HxlR is a helix-turn-helix transcriptional activator from bacteria of the phylum Bacillota. The site in question combines a helical surface with neighboring strands and loops, mixing charged side chains with small residues that leave backbone within reach. The binder is an antibody Fv, with chains VH and VL.

Target sequence: MGQRKESDNIRCPLEYGLKIFGSRWNARIICVLSAKEVLRYSELRKQIGNITDAVLAASLKSLIESEIVVRKSYDEVPPRVEYSLSEKGASVVPIIQSICKWSGIFYKL

Starting design: VH: DVQLQESGPSLVKPSQTLSLTCSVTGDPVRVSAWSWIRKFPGNRLEYMGFVSEFGKLIYNPSLKSRISITRDTSKNQYYLDLNSVTTEDTATYYCANGRGTYWGQGTLVTVSA VL: DIVLTQSPATLSVTPGNSVSLSCRASQSIGLYLHWYQQKSHESPRLLIKYAEIRASGIPSRFSGSGSGTDFTLSINSVETEDFGMYFCQQKYGLTSTFGGGTKLEIK

Modelled complex:
Amino acid sequence: MGQRKESDNIRCPLEYGLKIFGSRWNARIICVLSAKEVLRYSELRKQIGNITDAVLAASLKSLIESEIVVRKSYDEVPPRVEYSLSEKGASVVPIIQSICKWSGIFYKL
Amino acid sequence: DVQLQESGPSLVKPSQTLSLTCSVTGDPVRVSAWSWIRKFPGNRLEYMGFVSEFGKLIYNPSLKSRISITRDTSKNQYYLDLNSVTTEDTATYYCANGRGTYWGQGTLVTVSA
Amino acid sequence: DIVLTQSPATLSVTPGNSVSLSCRASQSIGLYLHWYQQKSHESPRLLIKYAEIRASGIPSRFSGSGSGTDFTLSINSVETEDFGMYFCQQKYGLTSTFGGGTKLEIK
């Protein structure tokens, strides 16, 4: 069985988008932050519901590295940390809504 | 509560650099997105440029060789420098956050000899 | 640049009536169209983001619709405080652009 060469990686705009939505949790985090605008970690976890701390932390890390989520730390004791969508992250919302509109045609069936 | 306020000269001579300051309260400049917009006589709006939450700059191509947007996190301010101005740069200049939900009051800058 | 053409340039309306303002893009911009109001001597105020989503604090009489190239801002039962300039803005391209505006004035 042959191995793929390094040049097999396709730099496709669709694949970049799927990286952001490759976890269902990424899409849910984006939706919650779009609706609530700014949340602390515990508030975000509560709004999402059935998610572990390990999964949420990994998803937030990924979304921050992709510049979709912004982590704001305030100089307080103890530090206050909040999460929100960046401008890039906010621009994903219409895409997700279109998926919801399309899915709504079939989900109710 | 986020507030933005423009400050700077109201009169600039042609060929000089127009320098404006936006002072921000209620949101850290270093982790937020910021833009400059101007309104010409006759109510035409022009988006001048943007600095992202991650420090990435995007400038209007018509201004690219003349415009600079910078930030000072210690003063919680961001700045516009527009080089080599002409009378066509006479406008009301606004600072705004990236989403357009908070705007300064605007400052009229007149470019004349 | 993506050109946004707003029509009409001026729209006269009696308070209590409903109006629609048009914005047409020179190319498809998906849903990446925002609407602003600017009254005399005030800063622009975001009304609608992403074609159809009202910004926080905007009355329900304002609504947006459209996608691609043709967009509409609707104001049901215009109130006296609604008179002023209305601008559309696209954020589809790397550089944002604004339409030329529609002036909403009392008839």

Numbering runs sequentially along each chain, with no antibody scheme applied. All structures and outcomes here are computed predictions, untested by experiment.

At the start, VH covers the target's strands around V70, K72 and Y74 and reaches its E67. VL rests on the helix carrying target A90, S91 and P94, and both chains meet at target E87. Each design modifies the current lead, the best design so far.

## Design 1: VH 28 and VL 56

With VH P28I + VL S56K, predicted binding goes up. VH I28 rests against target Y74 as the proline did, and VL K56 only grazes target E37, like the serine before it. These contacts don't explain the gain. Both mutations carry forward into the current lead.

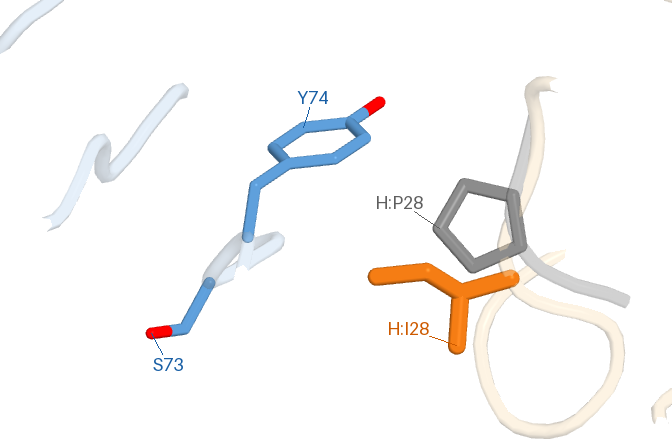
VH P28I beside target S73 and Y74, with the old side chain in gray, the new one in orange and target residues in blue. Throughout, dashed lines are the polar contacts of just the one model drawn; some don't hold up in repeat predictions, and the text doesn't count them.

## Design 2: VH 50 and 53

For predicted binding, VH F50Q + VH E53G is highly detrimental. In the current lead, VH F50 leans on target E87, while VH E53 lies against target V70 and S86 and hydrogen-bonds to the E87 backbone. The variant has no reliable pose, but losing both a ring and a whole side chain plausibly leaves this patch unsupported.

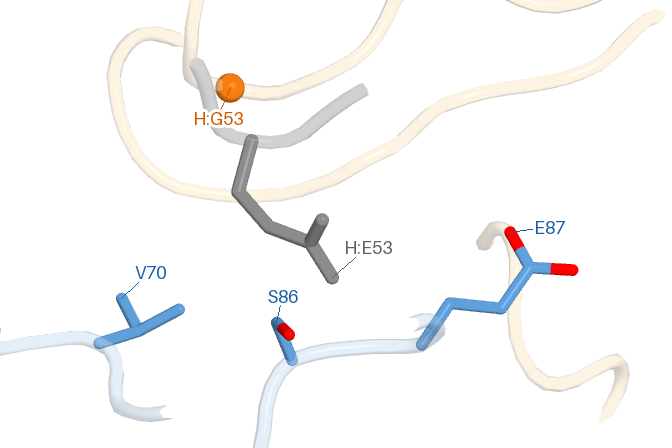
VH E53G with target V70, S86 and E87.

## Design 3: VH 27, VL 50 and 53

Applied to the current lead, VH D27E + VL Y50F + VL I53R is predicted to disfavor binding. VH E27 keeps the salt bridge to target K72 and adds a hydrogen bond to target Y74, while VL R53 bonds to target S34. VL F50 preserves the ring's packing but, lacking a hydroxyl, loses the bonds to the backbone of target A90 and S91. That loss may outweigh the additions.

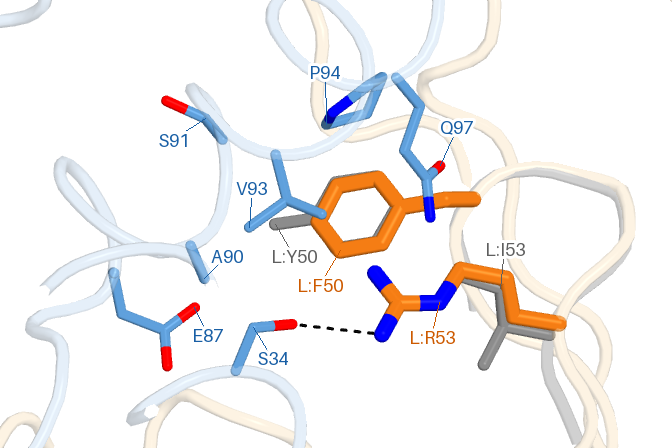
VL Y50F + VL I53R with target S34, A90, S91, P94 and Q97.

## Design 4: VL 32 and 50

The VL Y32F + VL Y50K variant is expected to lose much of its affinity. Both tyrosines sat against the target helix and hydrogen-bonded to its backbone. No dependable pose emerges, though a flexible, charged lysine seems a poor substitute for a ring over target A90 and P94.

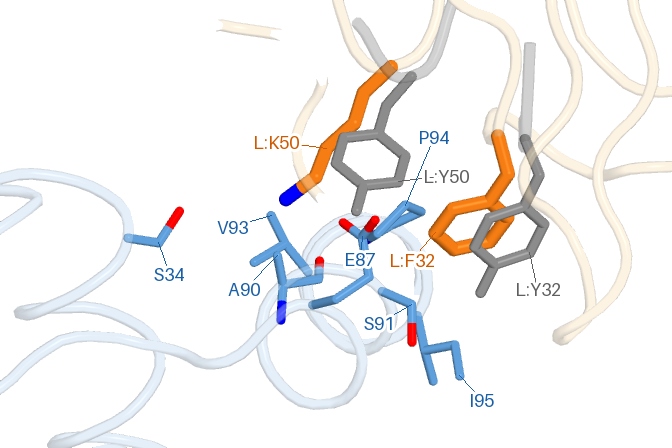
VL Y32F + VL Y50K, overlaid on the earlier design's pose, near target A90, S91 and P94.

## Design 5: VH 54 and 98

The binder is changed by VH F54P + VH G98Y, and what follows is a large predicted impairment. VH F54 covered target E67, V70 and S86, while VH G98 just brushed target E87. Proline restricts the backbone and tyrosine needs far more room than glycine, so either could distort its loop. There is no trustworthy pose to check this against.

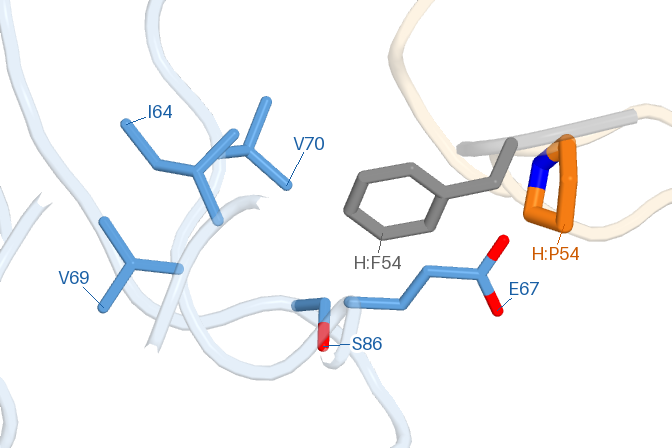
VH F54P with target E67, V70 and S86.

## Design 6: VH 27 and 54

VH D27N + VH F54L is predicted to impair binding severely. Neutral asparagine cannot keep the salt bridge to target K72, and leucine offers less surface than phenylalanine to target E67, V70 and S86. The variant cannot be placed with confidence, and either change could be responsible.

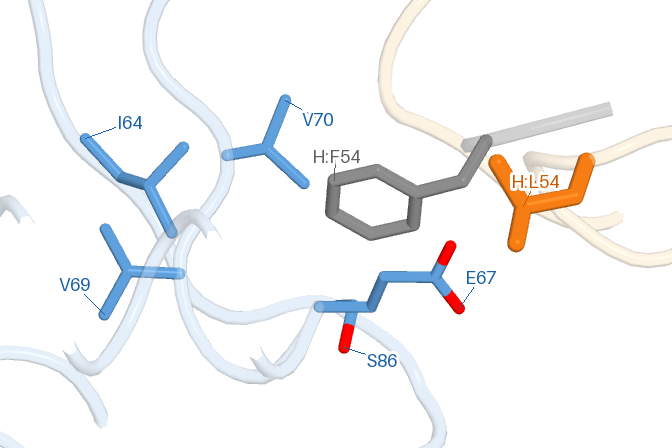
VH F54L with target E67, V70 and S86.

## Design 7: VH 53 and VL 32

With VH E53K + VL Y32F, computed binding goes down sharply, leaving the pose uncertain. The first mutation reverses a charge that was bonded to the backbone of target E87. Glutamate can accept a hydrogen bond from a backbone amide, whereas a lysine side chain cannot. The second removes the hydroxyl that reached target S91.

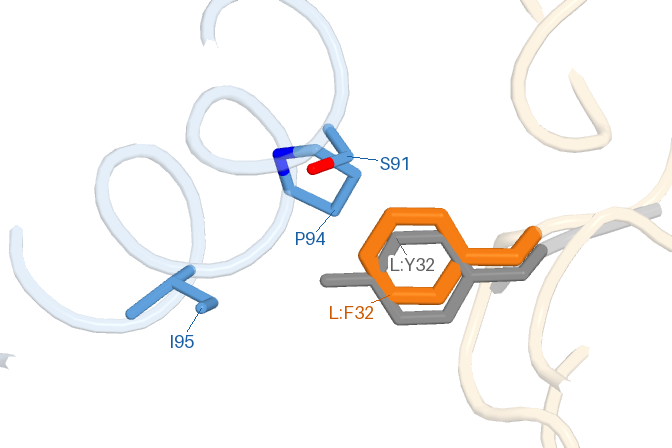
VL Y32F, overlaid on the earlier design's pose, near target S91, P94 and I95.

## Design 8: VL 32 and 50

For modelled binding, VL Y32F + VL Y50H is detrimental. Both positions lose their hydrogen bonds to the target backbone. VL F32 lies against target S91 and P94, but VL H50 retains only P94, and a new salt bridge from VL K49 to target E37 does not rescue the design. Design 4 differs only in having lysine at VL 50 and fares worse, suggesting that even a small ring is preferable there.

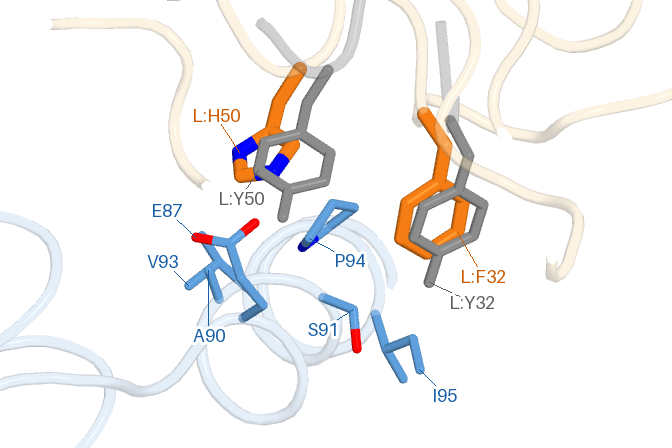
VL Y32F + VL Y50H with target A90, S91 and P94.

## Design 9: VH 28 and 56

Applied to the current lead, VH I28P + VH K56R disfavors predicted binding. The restored proline still meets target Y74, and arginine preserves the salt bridge to target E67, but VH F50 slips off target E87. The result fits design 1 in favoring isoleucine at VH 28, though neither design tests it alone.

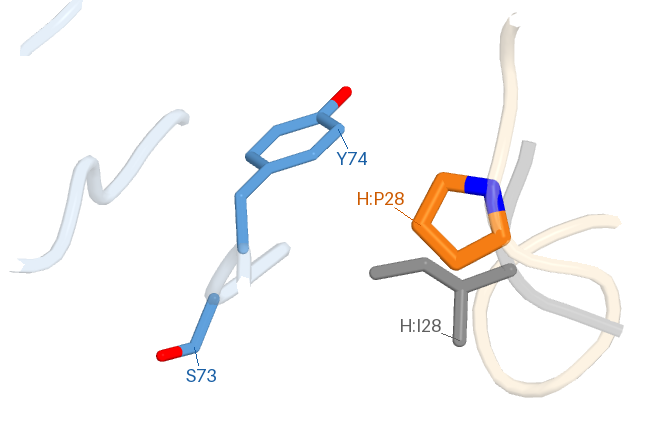
VH I28P with target S73 and Y74.

## Design 10: VH 31, VL 32 and 50

The VH V31T + VL Y32E + VL Y50F variant is expected to lose affinity. VH T31 only skims target K72, where valine was in close contact. VL E32 hardly reaches the helix, and VL F50 rests on target A90 and P94, with neither bonding to the backbone. A salt bridge from VL E52 to target K101 also disappears, so the cost may be spread across several positions.

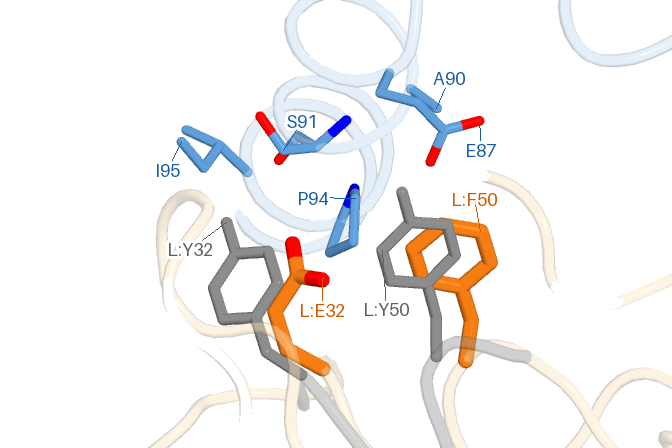
VL Y32E + VL Y50F with target A90, S91 and P94.

## Design 11: VH 99 and VL 50

The binder takes on VH R99H + VL Y50W, and the predicted result is enhanced binding. VH H99 keeps arginine's hydrogen bond to the backbone of target L85 and also nestles against target E87, bonding to it through both backbone and side chain.

VL W50 gives up tyrosine's hydrogen bonds, but its broader ring covers target V93 as well as A90, S91 and P94, and its backbone bonds to target Q97. Wider coverage may make up for the missing hydroxyl. Elsewhere, VL L31 reaches target Q97 and VL K49 bonds to the backbone of target S34. Both mutations join the current lead.

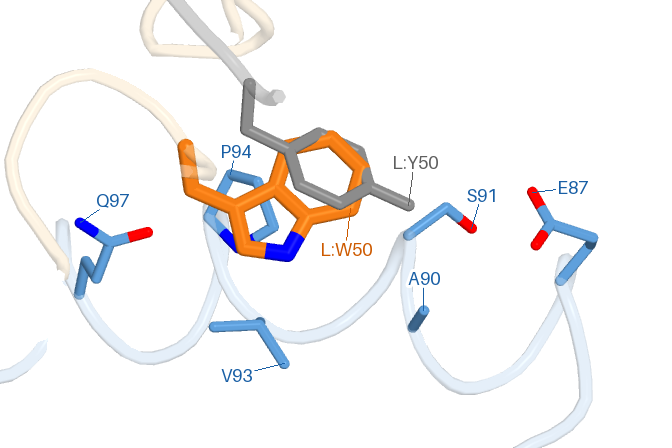
VL Y50W with target A90, S91, V93, P94 and Q97.

## Design 12: VL 50 and 52

VL W50F + VL E52S is predicted to impair binding. The smaller ring loses target V93 and the bond to target Q97. Serine, short and neutral, gives up glutamate's hydrogen bond to Q97 and its salt bridge to target K101. The contacts just gained by VL L31 and VL K49 vanish too, suggesting a looser hold on the helix.

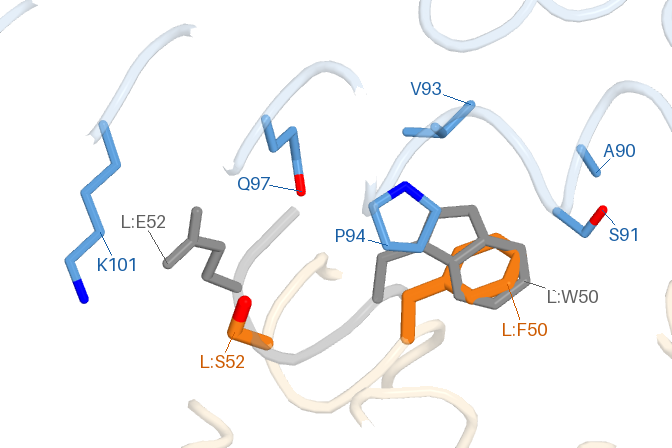
VL W50F + VL E52S with target V93, P94, Q97 and K101.

## Design 13: VH 31 and 54, VL 53

With VH V31L + VH F54R + VL I53L, modelled binding goes up. VH R54 trades phenylalanine's contact with target S86 for a salt bridge to target E67, a natural partner for a positive charge. VH L31 stays against target K72, and VL L53 against target Q97. Nearby, VH I28 gains target K72 and VH A33 meets target E87, while VH E53 leaves target V70. The salt bridge is an appealing explanation, but the three mutations arrive together, and all enter the current lead.

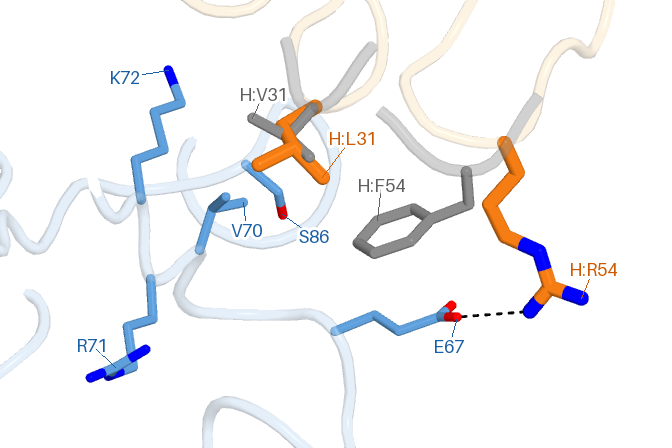
VH V31L + VH F54R with target E67, V70, K72 and S86.

## Design 14: VH 57 and VL 32

For predicted binding, VH L57T + VL Y32K is roughly neutral. VH 57 has no lasting target contact in either form. VL K32 keeps target P94 but loses tyrosine's packing and hydrogen bond at target S91, and VH F50 leaves target E87. Those contacts appear dispensable in this setting. The current lead stays.

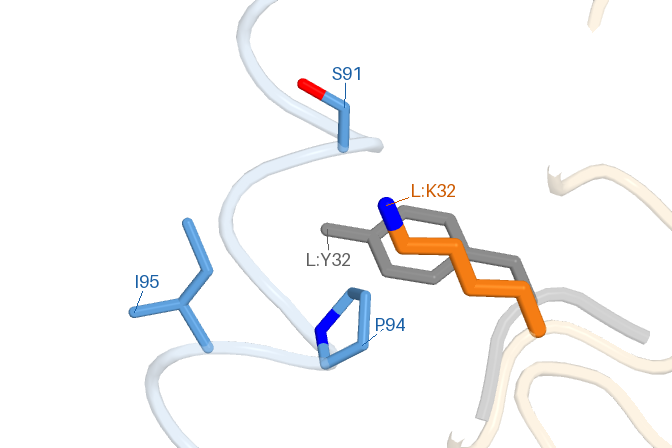
VL Y32K with target S91, P94 and I95.

## Design 15: VH 52 and 57, VL 32

Applied to the current lead, VH S52F + VH L57T + VL Y32K is computed to be about binding-neutral. It differs from design 14 only by VH F52, which settles against target E87 where serine made no steady contact. The added contact brings no clear benefit, and these mutations are not kept.

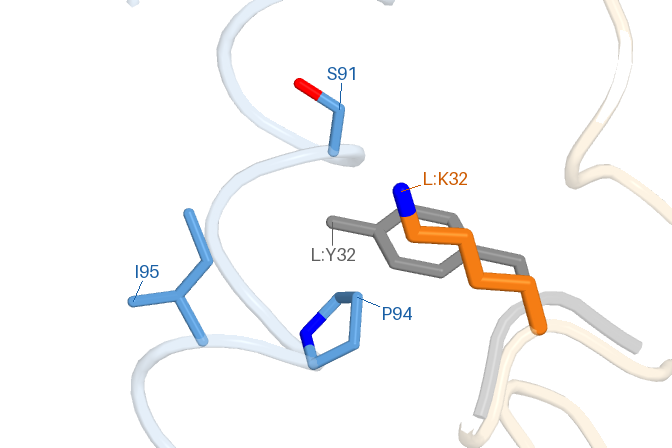
VL Y32K beside target S91, P94 and I95.

## Design 16: VH 28 and 99

The VH I28V + VH H99R variant is expected to lose affinity. The shorter valine holds target Y74 but no longer reaches target K72. VH R99 retains only its backbone's bond to target E87, losing histidine's other contacts there and the bond to target L85. Compact histidine may fit this spot better, in line with design 11.

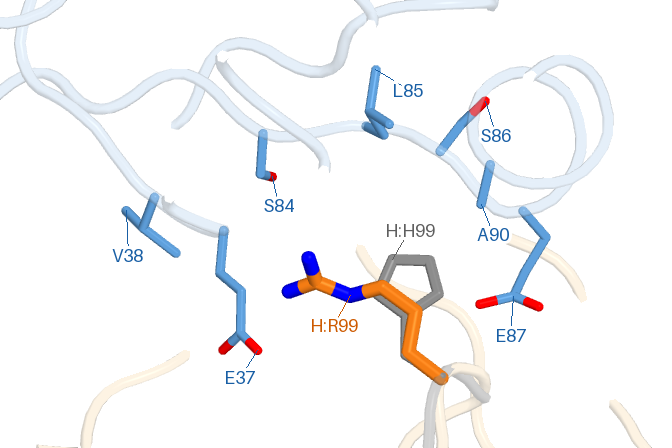
VH H99R with target L85, S86 and E87.

## Design 17: VH 98, VL 53 and 56

The binder is changed by VH G98R + VL L53V + VL K56S, and a large predicted impairment follows. VH R98 forms a salt bridge with target E87, but VH A33 and VH F50 lose their packing on that residue and VH H99 loses its backbone bond to it. Arginine may be crowding out its neighbors. VL V53 scarcely reaches target Q97, while VL S56 swaps packing on target E37 for a backbone hydrogen bond. VL K49 also gains a salt bridge to E37, yet the current lead stands.

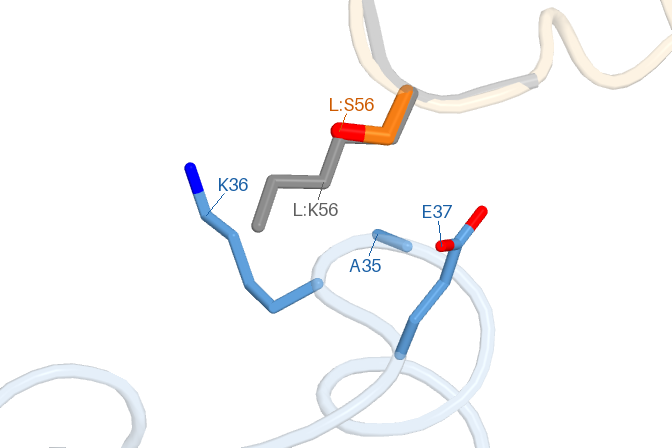
VL K56S with target A35, K36 and E37.

## The overall lead and its lessons

Design 13 is the best overall, predicted to bind far better than the start and with a confidently modelled interface. It carries VH P28I + V31L + F54R + R99H and VL Y50W + I53L + S56K.

Final design: VH: DVQLQESGPSLVKPSQTLSLTCSVTGDIVRLSAWSWIRKFPGNRLEYMGFVSERGKLIYNPSLKSRISITRDTSKNQYYLDLNSVTTEDTATYYCANGHGTYWGQGTLVTVSA VL: DIVLTQSPATLSVTPGNSVSLSCRASQSIGLYLHWYQQKSHESPRLLIKWAELRAKGIPSRFSGSGSGTDFTLSINSVETEDFGMYFCQQKYGLTSTFGGGTKLEIK

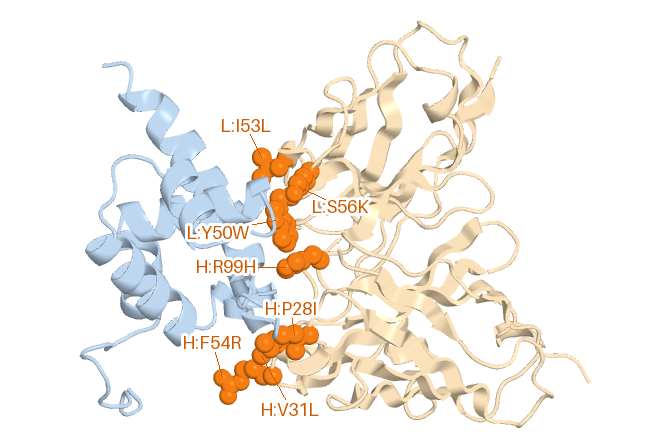
The final complex, with the target in pale blue, the binder in pale orange and side chains that differ from the start as orange spheres.

The predictions favor a binder that closely surrounds target E87, with histidine at VH 99, glutamate at VH 53, packing from VH A33 and VH F50, and a salt bridge from VL K91. On the helix, they favor a broad aromatic at VL 50, with tryptophan spanning target A90 to P94, and an acid at VL 52 facing target Q97 and K101. Around target K72 and Y74, the preferred set is VH D27 with the aliphatic VH I28 and VH L31, while arginine at VH 54 complements target E67. With these in place, VL 32, VH 52 and VH 57 show some tolerance.

Because the mutations come in groups, the warnings are inferences too. The predictions favor avoiding bulky residues at VH 98, removal or reversal of the acid at VH 53, proline or leucine at VH 54, and phenylalanine, histidine or lysine at VL 50. A new salt bridge looks worthwhile only when it leaves the contacts around target E87 intact.